Side-chain substitutions in a minibinder against a bacterial nucleotidyltransferase domain protein

The target is a bacterial protein containing a nucleotidyltransferase domain.

Target sequence: MVERLRARLPELLRVLPVRLAVLFGSYAKGTYTVASDVDLLVVYAGRPREDVFAVVKKVMALRGLEPHVYSEGEYLAVKPTIDRMIEGGVVLLRDTGNDPDQEGRPPAATAPAG

Starting minibinder, 74 residues: QSEREENIEKLITIIVQIAELMAQLDEGSEEFIDFLIESFYRFRTSENIQQYIKQLQKLKEFLEEEVEEKRERQ

Computed backbone of the complex, before any changes:
């Protein structure tokens, strides 16, 4: 499941500026069945859009996908709740757009200066 | 009632239920309430209203579990 989702994320990024993607729920806990939904948090940059569910479902092309889609502004408004809901989930993508710590660089034994 | 009116009623019902659960957790905020109101107006006329209701149902189910866990710890 993780590998399948990661394979599709580059295609999603071509049409939606995703900042955070997290697999959570039964697939992240290992409690899933063949009938279980695939719960995917998607947080995107820009203004809230009503078409994002259709965009995510079309591009990810996964039967049983349950997208939980928020703009960054919406996510920040509900962040304490959403962060608890996705706790223990598999982070598939994390990009802040305003990289506060430049965490895209490799960590060293000690954090590099600057 | 039309299918649109039924979906709008479902959306209102679940938004109210979420707000009540947040109050029970003592976690309601102006930002969270504003989110619910803004999203209601965005989705009430949207073809994607059913998918949004489904997203909120999952959020509600999570909040119900949180309320029950809080009760059991007291």
């Amino acid at each position: 499941m993780v590998e399948r989702l990661r394979a599709r994320l580059p295609e999603l990024l071509r049409v939606l500026p995703v900042r955070l993607a997290v697999l959570f729920g039964s697939y992240a806990k290992g409690t899933y069945t063949v009938a279980s939904d695939v719960d995917l948090l998607v947080v995107y940059a820009g203004r809230p859009r009503e078409d994002v569910f259709a965009v995510v479902k079309k591009v990810m092309a996964l039967r049983g996908l349950e997208p939980h889609v928020y703009s960054e502004g919406e996510y920040l408004a509900v962040k304490p709740t959403i962060d608890r809901m996705i706790e223990g989930g598999v982070v598939l993508l994390r990009d802040t757009g305003n990289d506060p710590d430049q965490e895209g660089r490799p960590p060293a034994a000690t954090a590099p200066a600057g | 009632q039309s299918e649109r009116e039924e979906n709008i009623e479902k959306l209102i019902t679940i938004i109210v239920q979420i707000a009540e659960l947040m109050a029970q957790l003592d976690e309601g905020s102006e930002e969270f309430i504003d989110f619910l109101i803004e999203s209601f107006y965005r989705f009430r006329t949207s073809e994607n209203i059913q998918q949004y209701i489904k997203q909120l149902q999952k959020l509600k189910e999570f909040l119900e579990e949180e309320v029950e866990e809080k009760r059991e710890r007291q």

The site on the target spans a loop (Pro48 to Glu50), a helix bearing Phe53 and Lys57, a strand (Glu66 to Tyr70) with Asp37 and Asp39 nearby, and a helical stretch from Gly73 to Met85. The binder meets it mainly with its second and third helices.

All structures and outcomes here come from prediction, and none has been measured. Each mutant is compared with the parent, meaning the best design so far, and substitutions are always in the binder.

Mutant 1. Methionine 22 to serine, serine 29 to leucine and lysine 54 to tyrosine leave the score about level. In the third helix, Tyr54 trades a salt bridge with target Glu66 for a hydrogen bond to target Asp37. Loop residue Leu29 reaches target Val78, while Ser22 in the first helix makes no lasting contact. Gains and losses may cancel, and the parent stays.

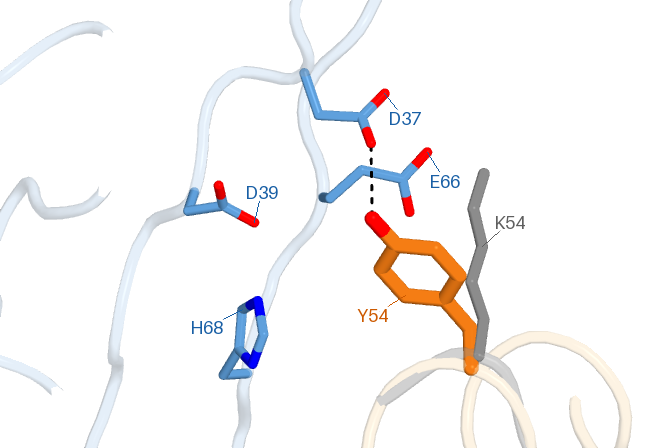
Lysine 54 to tyrosine near target Asp37 and Glu66, with the old side chain gray, the new one orange and target residues blue. In every panel, a dashed line is a polar contact in that particular model; only those that persist from model to model count as bonds in the text.

Mutant 2. With serine 29 to methionine and glutamine 55 to leucine, the design ties with the parent in silico and is not kept. Leu55, in the third helix, still lies against target Phe53, His68 and Tyr70, but cannot hydrogen-bond to the backbone of target Val69 as glutamine does. Met29 finds no steady partner. Covering these rings may matter more than the bond.

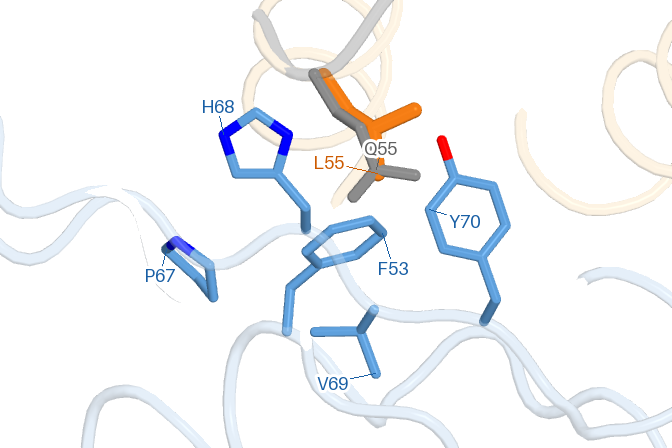
Glutamine 55 to leucine beside target Phe53, His68, Val69 and Tyr70.

Mutant 3. Phenylalanine 35 to leucine plus arginine 42 to tyrosine is inferior by the score. Both sit in the second helix. Leu35 keeps target Glu74 but loses Tyr70 and Val78. Arg42 runs along target Pro48, Arg49 and Glu50 and pairs with Glu74, whereas tyrosine keeps only Pro48 and adds a hydrogen bond to target Arg47. Either loss of coverage could be responsible.

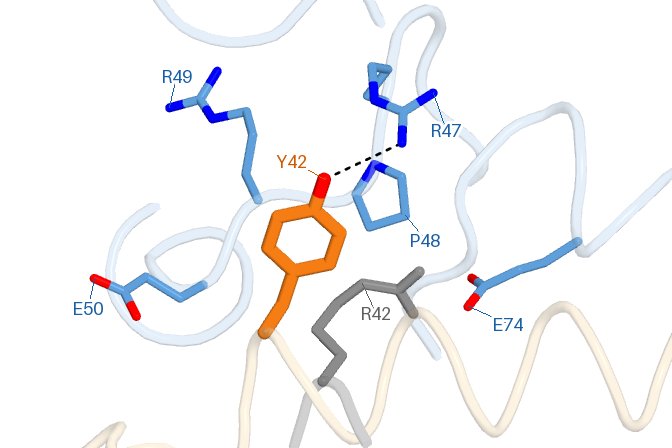
Arginine 42 to tyrosine beside target Arg47 to Glu50 and Glu74.

Mutant 4. Phenylalanine 35 to leucine, now with threonine 45 to arginine, outperforms the parent in silico and replaces it. Leu35 again touches only target Glu74, and loop position 45 has no steady contact before or after. Binder Phe32 gains target Glu74 and Ala77, and binder Glu27 bonds to target Thr81, but Arg42 and Lys58 of the binder each lose a salt bridge. The contacts do not clearly explain the gain. Since Leu35 is shared, the difference from mutant 3 lies in Tyr42, Arg45 or both.

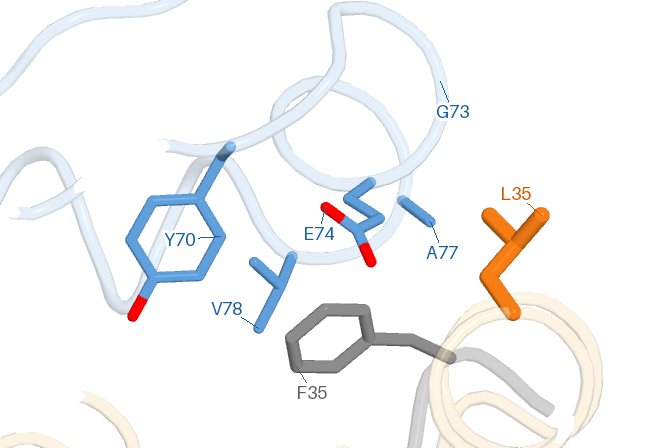
Phenylalanine 35 to leucine near target Tyr70, Glu74 and Val78.

Mutant 5. Combining arginine 42 to tyrosine, phenylalanine 43 to threonine and glutamine 51 to aspartate underperforms badly in silico. Tyr42 again covers less of the target loop, and its small neighbor Thr43 loses target Phe53 and only grazes Glu50. In the third helix, Asp51 gives up target Glu66 and Pro67 but forms a salt bridge with target Lys57. The binder shifts on the target, perhaps because its second helix has less to hold.

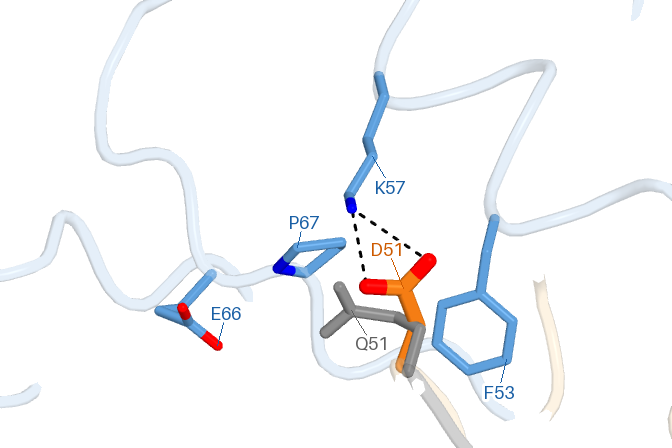
Glutamine 51 to aspartate among target Phe53, Lys57, Glu66 and Pro67.

Mutant 6. Glutamine 55 to isoleucine and phenylalanine 62 to valine make no real difference to the score, so the parent stands. Like leucine, Ile55 covers the three target rings without the backbone bond. Val62, further along the third helix, retains target Thr81, Arg84 and Met85. Binder Lys58 and Leu59 add packing nearby, which may offset the salt bridges that binder Glu27 and Glu66 lose with target Arg84.

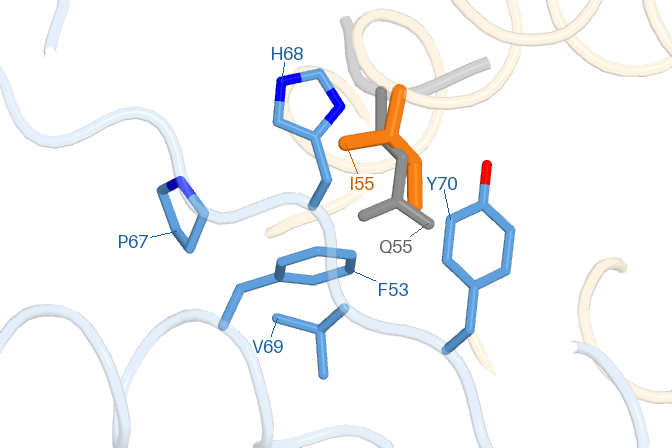
Glutamine 55 to isoleucine beside target Phe53, His68, Val69 and Tyr70.

Mutant 7. The pairing of arginine 42 to aspartate and glutamine 51 to methionine is inferior by the score. Short, acidic Asp42 scarcely reaches the target loop, where Glu50 carries the same charge. Met51 stays on target Phe53 but loses the hydrogen bonds to target Lys57 and Glu66. Both positions plausibly become poorer matches for their charged surroundings.

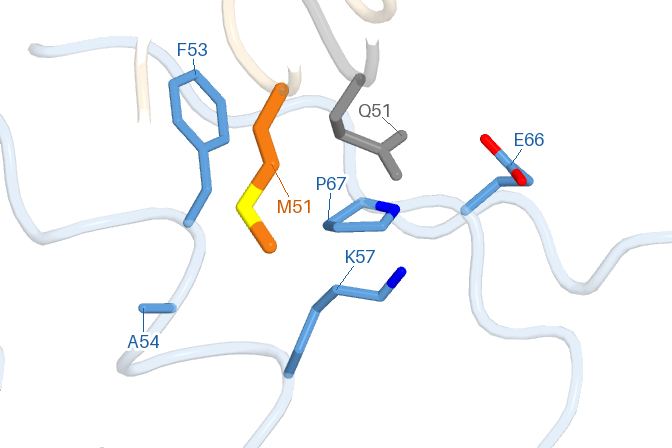
Glutamine 51 to methionine near target Phe53, Lys57 and Glu66.

Mutant 8. Phenylalanine 43 to leucine, asparagine 48 to serine and glutamine 51 to glycine together underperform in silico. Leu43 still meets target Glu50 and Phe53, though with a smaller side chain. Loop residue Ser48 drops a hydrogen bond to the target's Glu50 backbone, and Gly51 has no side chain to offer target Lys57. All three shrink around target Phe53, which probably leaves it less well covered.

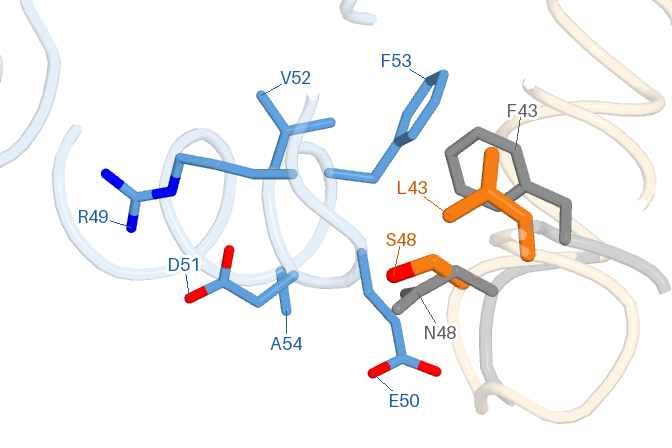
Asparagine 48 to serine and phenylalanine 43 to leucine around target Glu50 and Phe53.

Mutant 9. The score is essentially unmoved by glutamine 51 to serine with lysine 54 to arginine, and neither is adopted. Ser51 keeps target Phe53 and the bond to Lys57, while losing Glu66 and Pro67. Arg54 forms salt bridges with both target Glu66 and Asp37, where lysine reaches only the first. Its broad charged tip may compensate for the shorter serine.

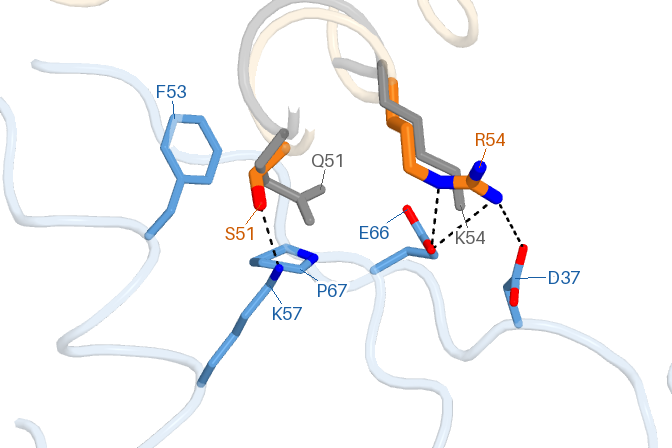
Glutamine 51 to serine and lysine 54 to arginine near target Asp37, Lys57 and Glu66.

Mutant 10. Methionine 22 to phenylalanine, glutamate 31 to glycine and phenylalanine 43 to leucine give a design inferior by the score. Phe22 adds target Thr81 to its contact with Val78, but Gly31 nearly lets go of target Ala77, and glycine tends to loosen a helix. Leu43 now misses target Phe53, hinting that leucine is a poor stand-in for the ring.

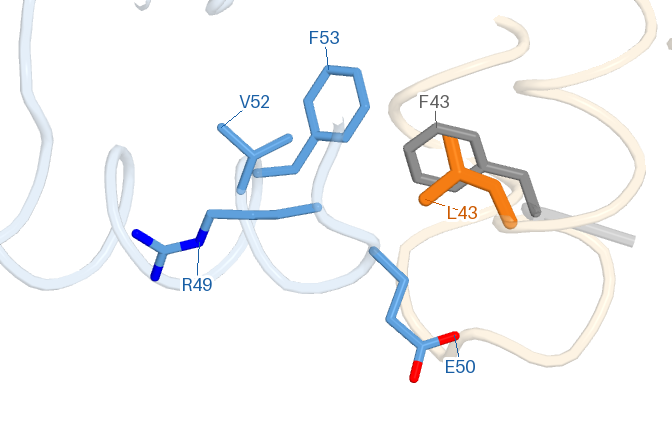
Phenylalanine 43 to leucine beside target Glu50 and Phe53.

Mutant 11. Tyrosine 52 to glutamate with phenylalanine 62 to methionine underperforms the parent in silico. Glu52, in the third helix, still touches target Phe53 but offers a charge in place of an aromatic face. Met62 keeps target Arg84 and Met85 and loses Thr81. Binder Glu27 also loses target Thr81 and Arg84, though that happens in mutant 6 without a net cost.

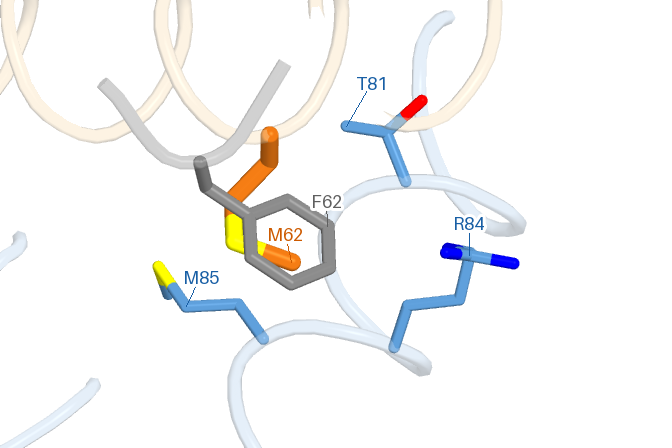
Phenylalanine 62 to methionine against target Thr81, Arg84 and Met85.

Mutant 12. Phenylalanine 43 to arginine, lysine 54 to tyrosine and leucine 63 to asparagine are far inferior by the score. Arg43 leaves target Phe53 and bonds to target Tyr44 and Glu74. Tyr54 forfeits the salt bridge to target Glu66, while Asn63, in the third helix, adds hydrogen bonds to target Thr81 and Arg84. The new polar contacts apparently cannot repay the losses. Tyr54 is tolerated in mutant 1, so suspicion falls more on the other two.

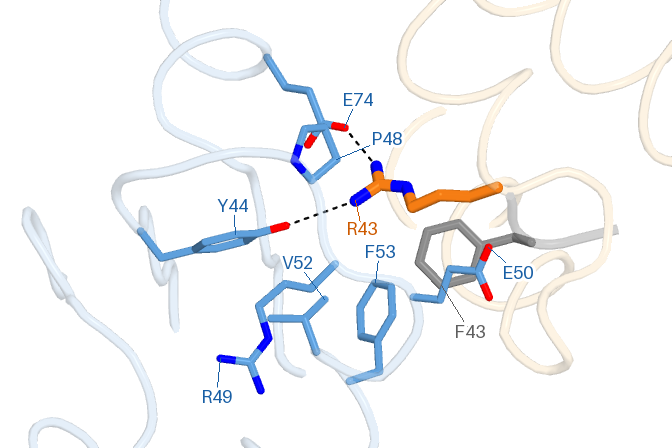
Phenylalanine 43 to arginine among target Tyr44, Glu50, Phe53 and Glu74.

Mutant 13. With tyrosine 52 to histidine, lysine 58 to phenylalanine and phenylalanine 62 to leucine, the design underperforms by a wide margin in silico. His52 hardly reaches target Phe53, and Leu62 loses target Arg84. Phe58 adds target Met85 to its contact with His68, but removes a positive charge near target Asp37 and Asp39. Any of these third-helix changes could contribute.

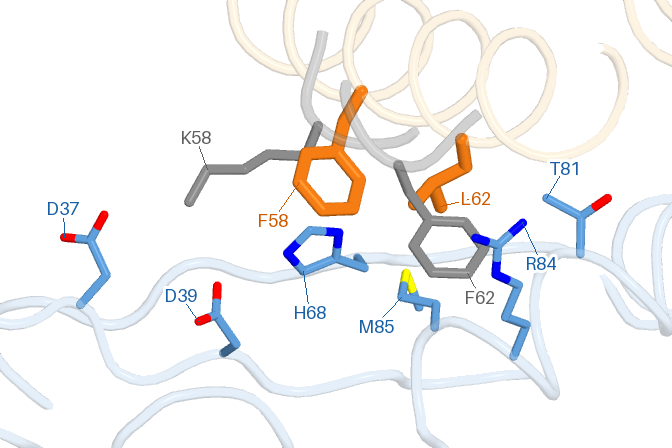
Phenylalanine 62 to leucine and lysine 58 to phenylalanine near target Asp37, His68, Arg84 and Met85.

Mutant 14. Glutamine 51 to aspartate with lysine 54 to arginine is superior by the score and becomes the parent. Asp51 stays on target Phe53 and, giving up Glu66 and Pro67, turns the hydrogen bond with target Lys57 into a salt bridge. Arg54 preserves the pairing with target Glu66, although it lies near the like-charged Lys57. Mutant 9 differs only in having Ser51, so aspartate earns credit in this setting, probably through its charge. The setback in mutant 5 thus more likely comes from positions 42 and 43.

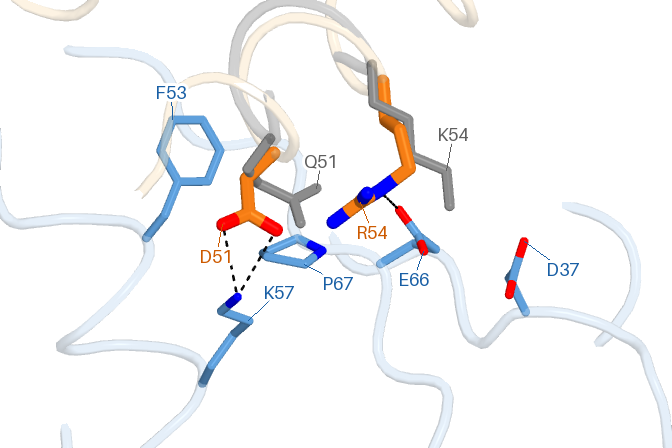
Glutamine 51 to aspartate and lysine 54 to arginine facing target Phe53, Lys57 and Glu66.

Mutant 15. Glutamate 27 to tryptophan, asparagine 48 to isoleucine and phenylalanine 62 to leucine prove far inferior by the score. The prediction cannot place this binder reliably, so its contacts cannot be read. In the parent, Asn48 touches target Phe53, while loop residue Glu27 and Phe62 both engage target Arg84. Disturbing two partners of that arginine at once is one possible cause.

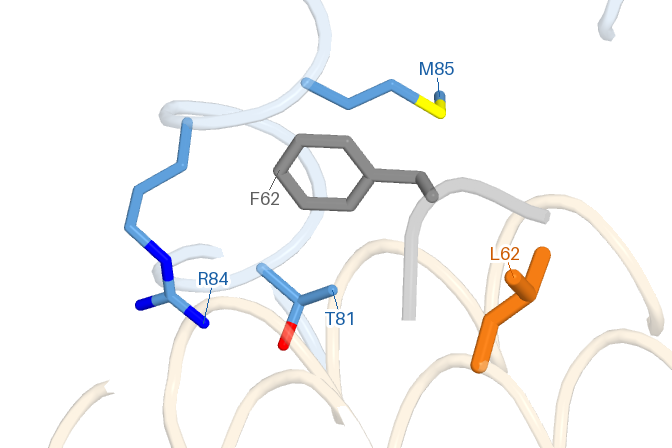
Phenylalanine 62 to leucine by target Thr81, Arg84 and Met85, with the mutant laid onto the parent's pose.

Mutant 16. Phenylalanine 32 to leucine plus leucine 59 to arginine underperforms severely in silico. Leu32, in the second helix, holds target Val78 but loses Ala77. Leu59 sits loosely by target Tyr70, Thr81, Ile82 and Met85. Arginine there hydrogen-bonds to the first two, but brings a long, charged side chain into a largely nonpolar patch, which may explain why the binder changes position.

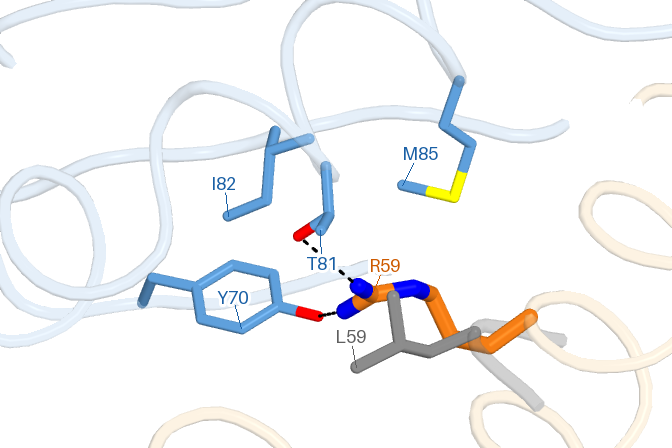
Leucine 59 to arginine among target Tyr70, Thr81, Ile82 and Met85.

Mutant 17. Phenylalanine 32 to isoleucine, serine 39 to alanine and asparagine 48 to alanine jointly outperform in silico, giving a new parent. Unlike leucine, Ile32 keeps both target Ala77 and Val78. Ala48 stays on target Phe53, and Ala39, in the second helix, gives up a hydrogen bond to target Glu74. Salt bridges return between binder Arg42 and target Glu74 and between binder Lys58 and target Asp37. Both also return in mutant 16, so they cannot alone explain the gain, and no single substitution can claim it.

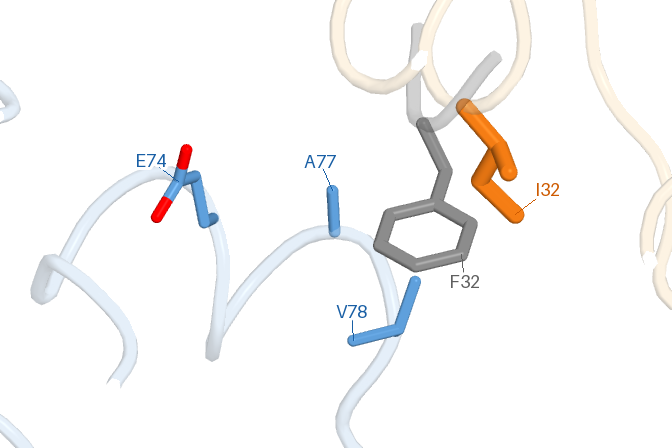
Phenylalanine 32 to isoleucine beside target Glu74, Ala77 and Val78.

Mutant 18. The design with phenylalanine 43 to glutamine and arginine 54 to phenylalanine is greatly inferior by the score. Gln43 keeps target Glu50 but loses Phe53, and Phe54 rests on target Glu66 without a salt bridge. Binder Ile32 also slips off target Val78. As with the earlier replacements at 43, removing the aromatic ring seems costly, though the lost charge at 54 may add to it.

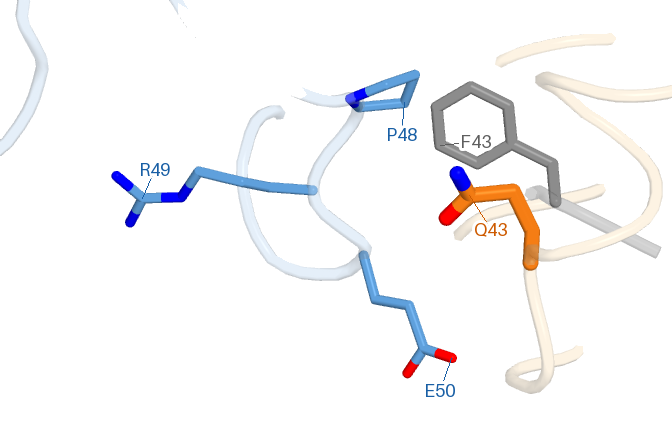
Phenylalanine 43 to glutamine by target Pro48, Arg49 and Glu50, with the parent laid onto the mutant's pose.

The best design overall is mutant 17, which is far superior to the start by the score and has a confidently predicted interface. It carries Leu35 and Arg45 from mutant 4, Asp51 and Arg54 from mutant 14, and its own Ile32, Ala39 and Ala48.

Final sequence: QSEREENIEKLITIIVQIAELMAQLDEGSEEIIDLLIEAFYRFRRSEAIQDYIRQLQKLKEFLEEEVEEKRERQ

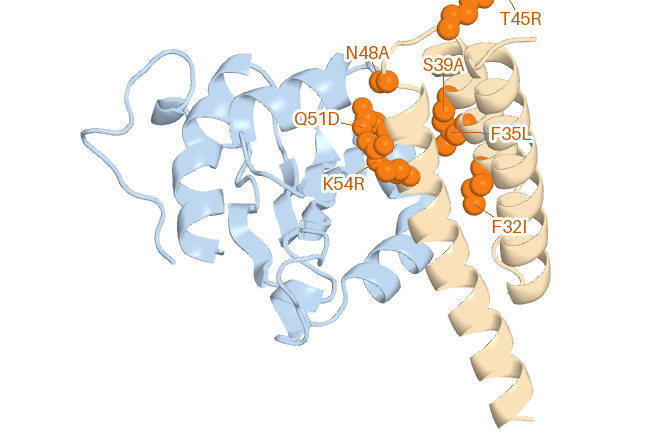
The final complex, with the target pale blue, the binder pale orange and side chains that differ from the start as orange spheres.

The predictions favor a binder that covers target Phe53 with the aromatic Phe43 and Tyr52 and lays Arg42 along the target's Pro48 to Glu50 loop. Every mutant altering one of these three does worse, though always alongside other substitutions. Complementary charges are favored around them: binder Asp51 for target Lys57, Arg54 for target Glu66, Lys58 for target Asp37 and Asp39, and binder Glu27 and Glu66 for target Arg84.

Along the target's Gly73 to Met85 stretch, the predictions prefer nonpolar side chains, with isoleucine or phenylalanine at binder position 32, leucine at 35, and phenylalanine or possibly valine at 62. Position 55 appears to accept glutamine, leucine or isoleucine against the target's rings. They argue against glycine at 31 or 51, a charge at 59, and leucine or methionine at 62, and above all against trading away Phe43, even for new hydrogen bonds or salt bridges.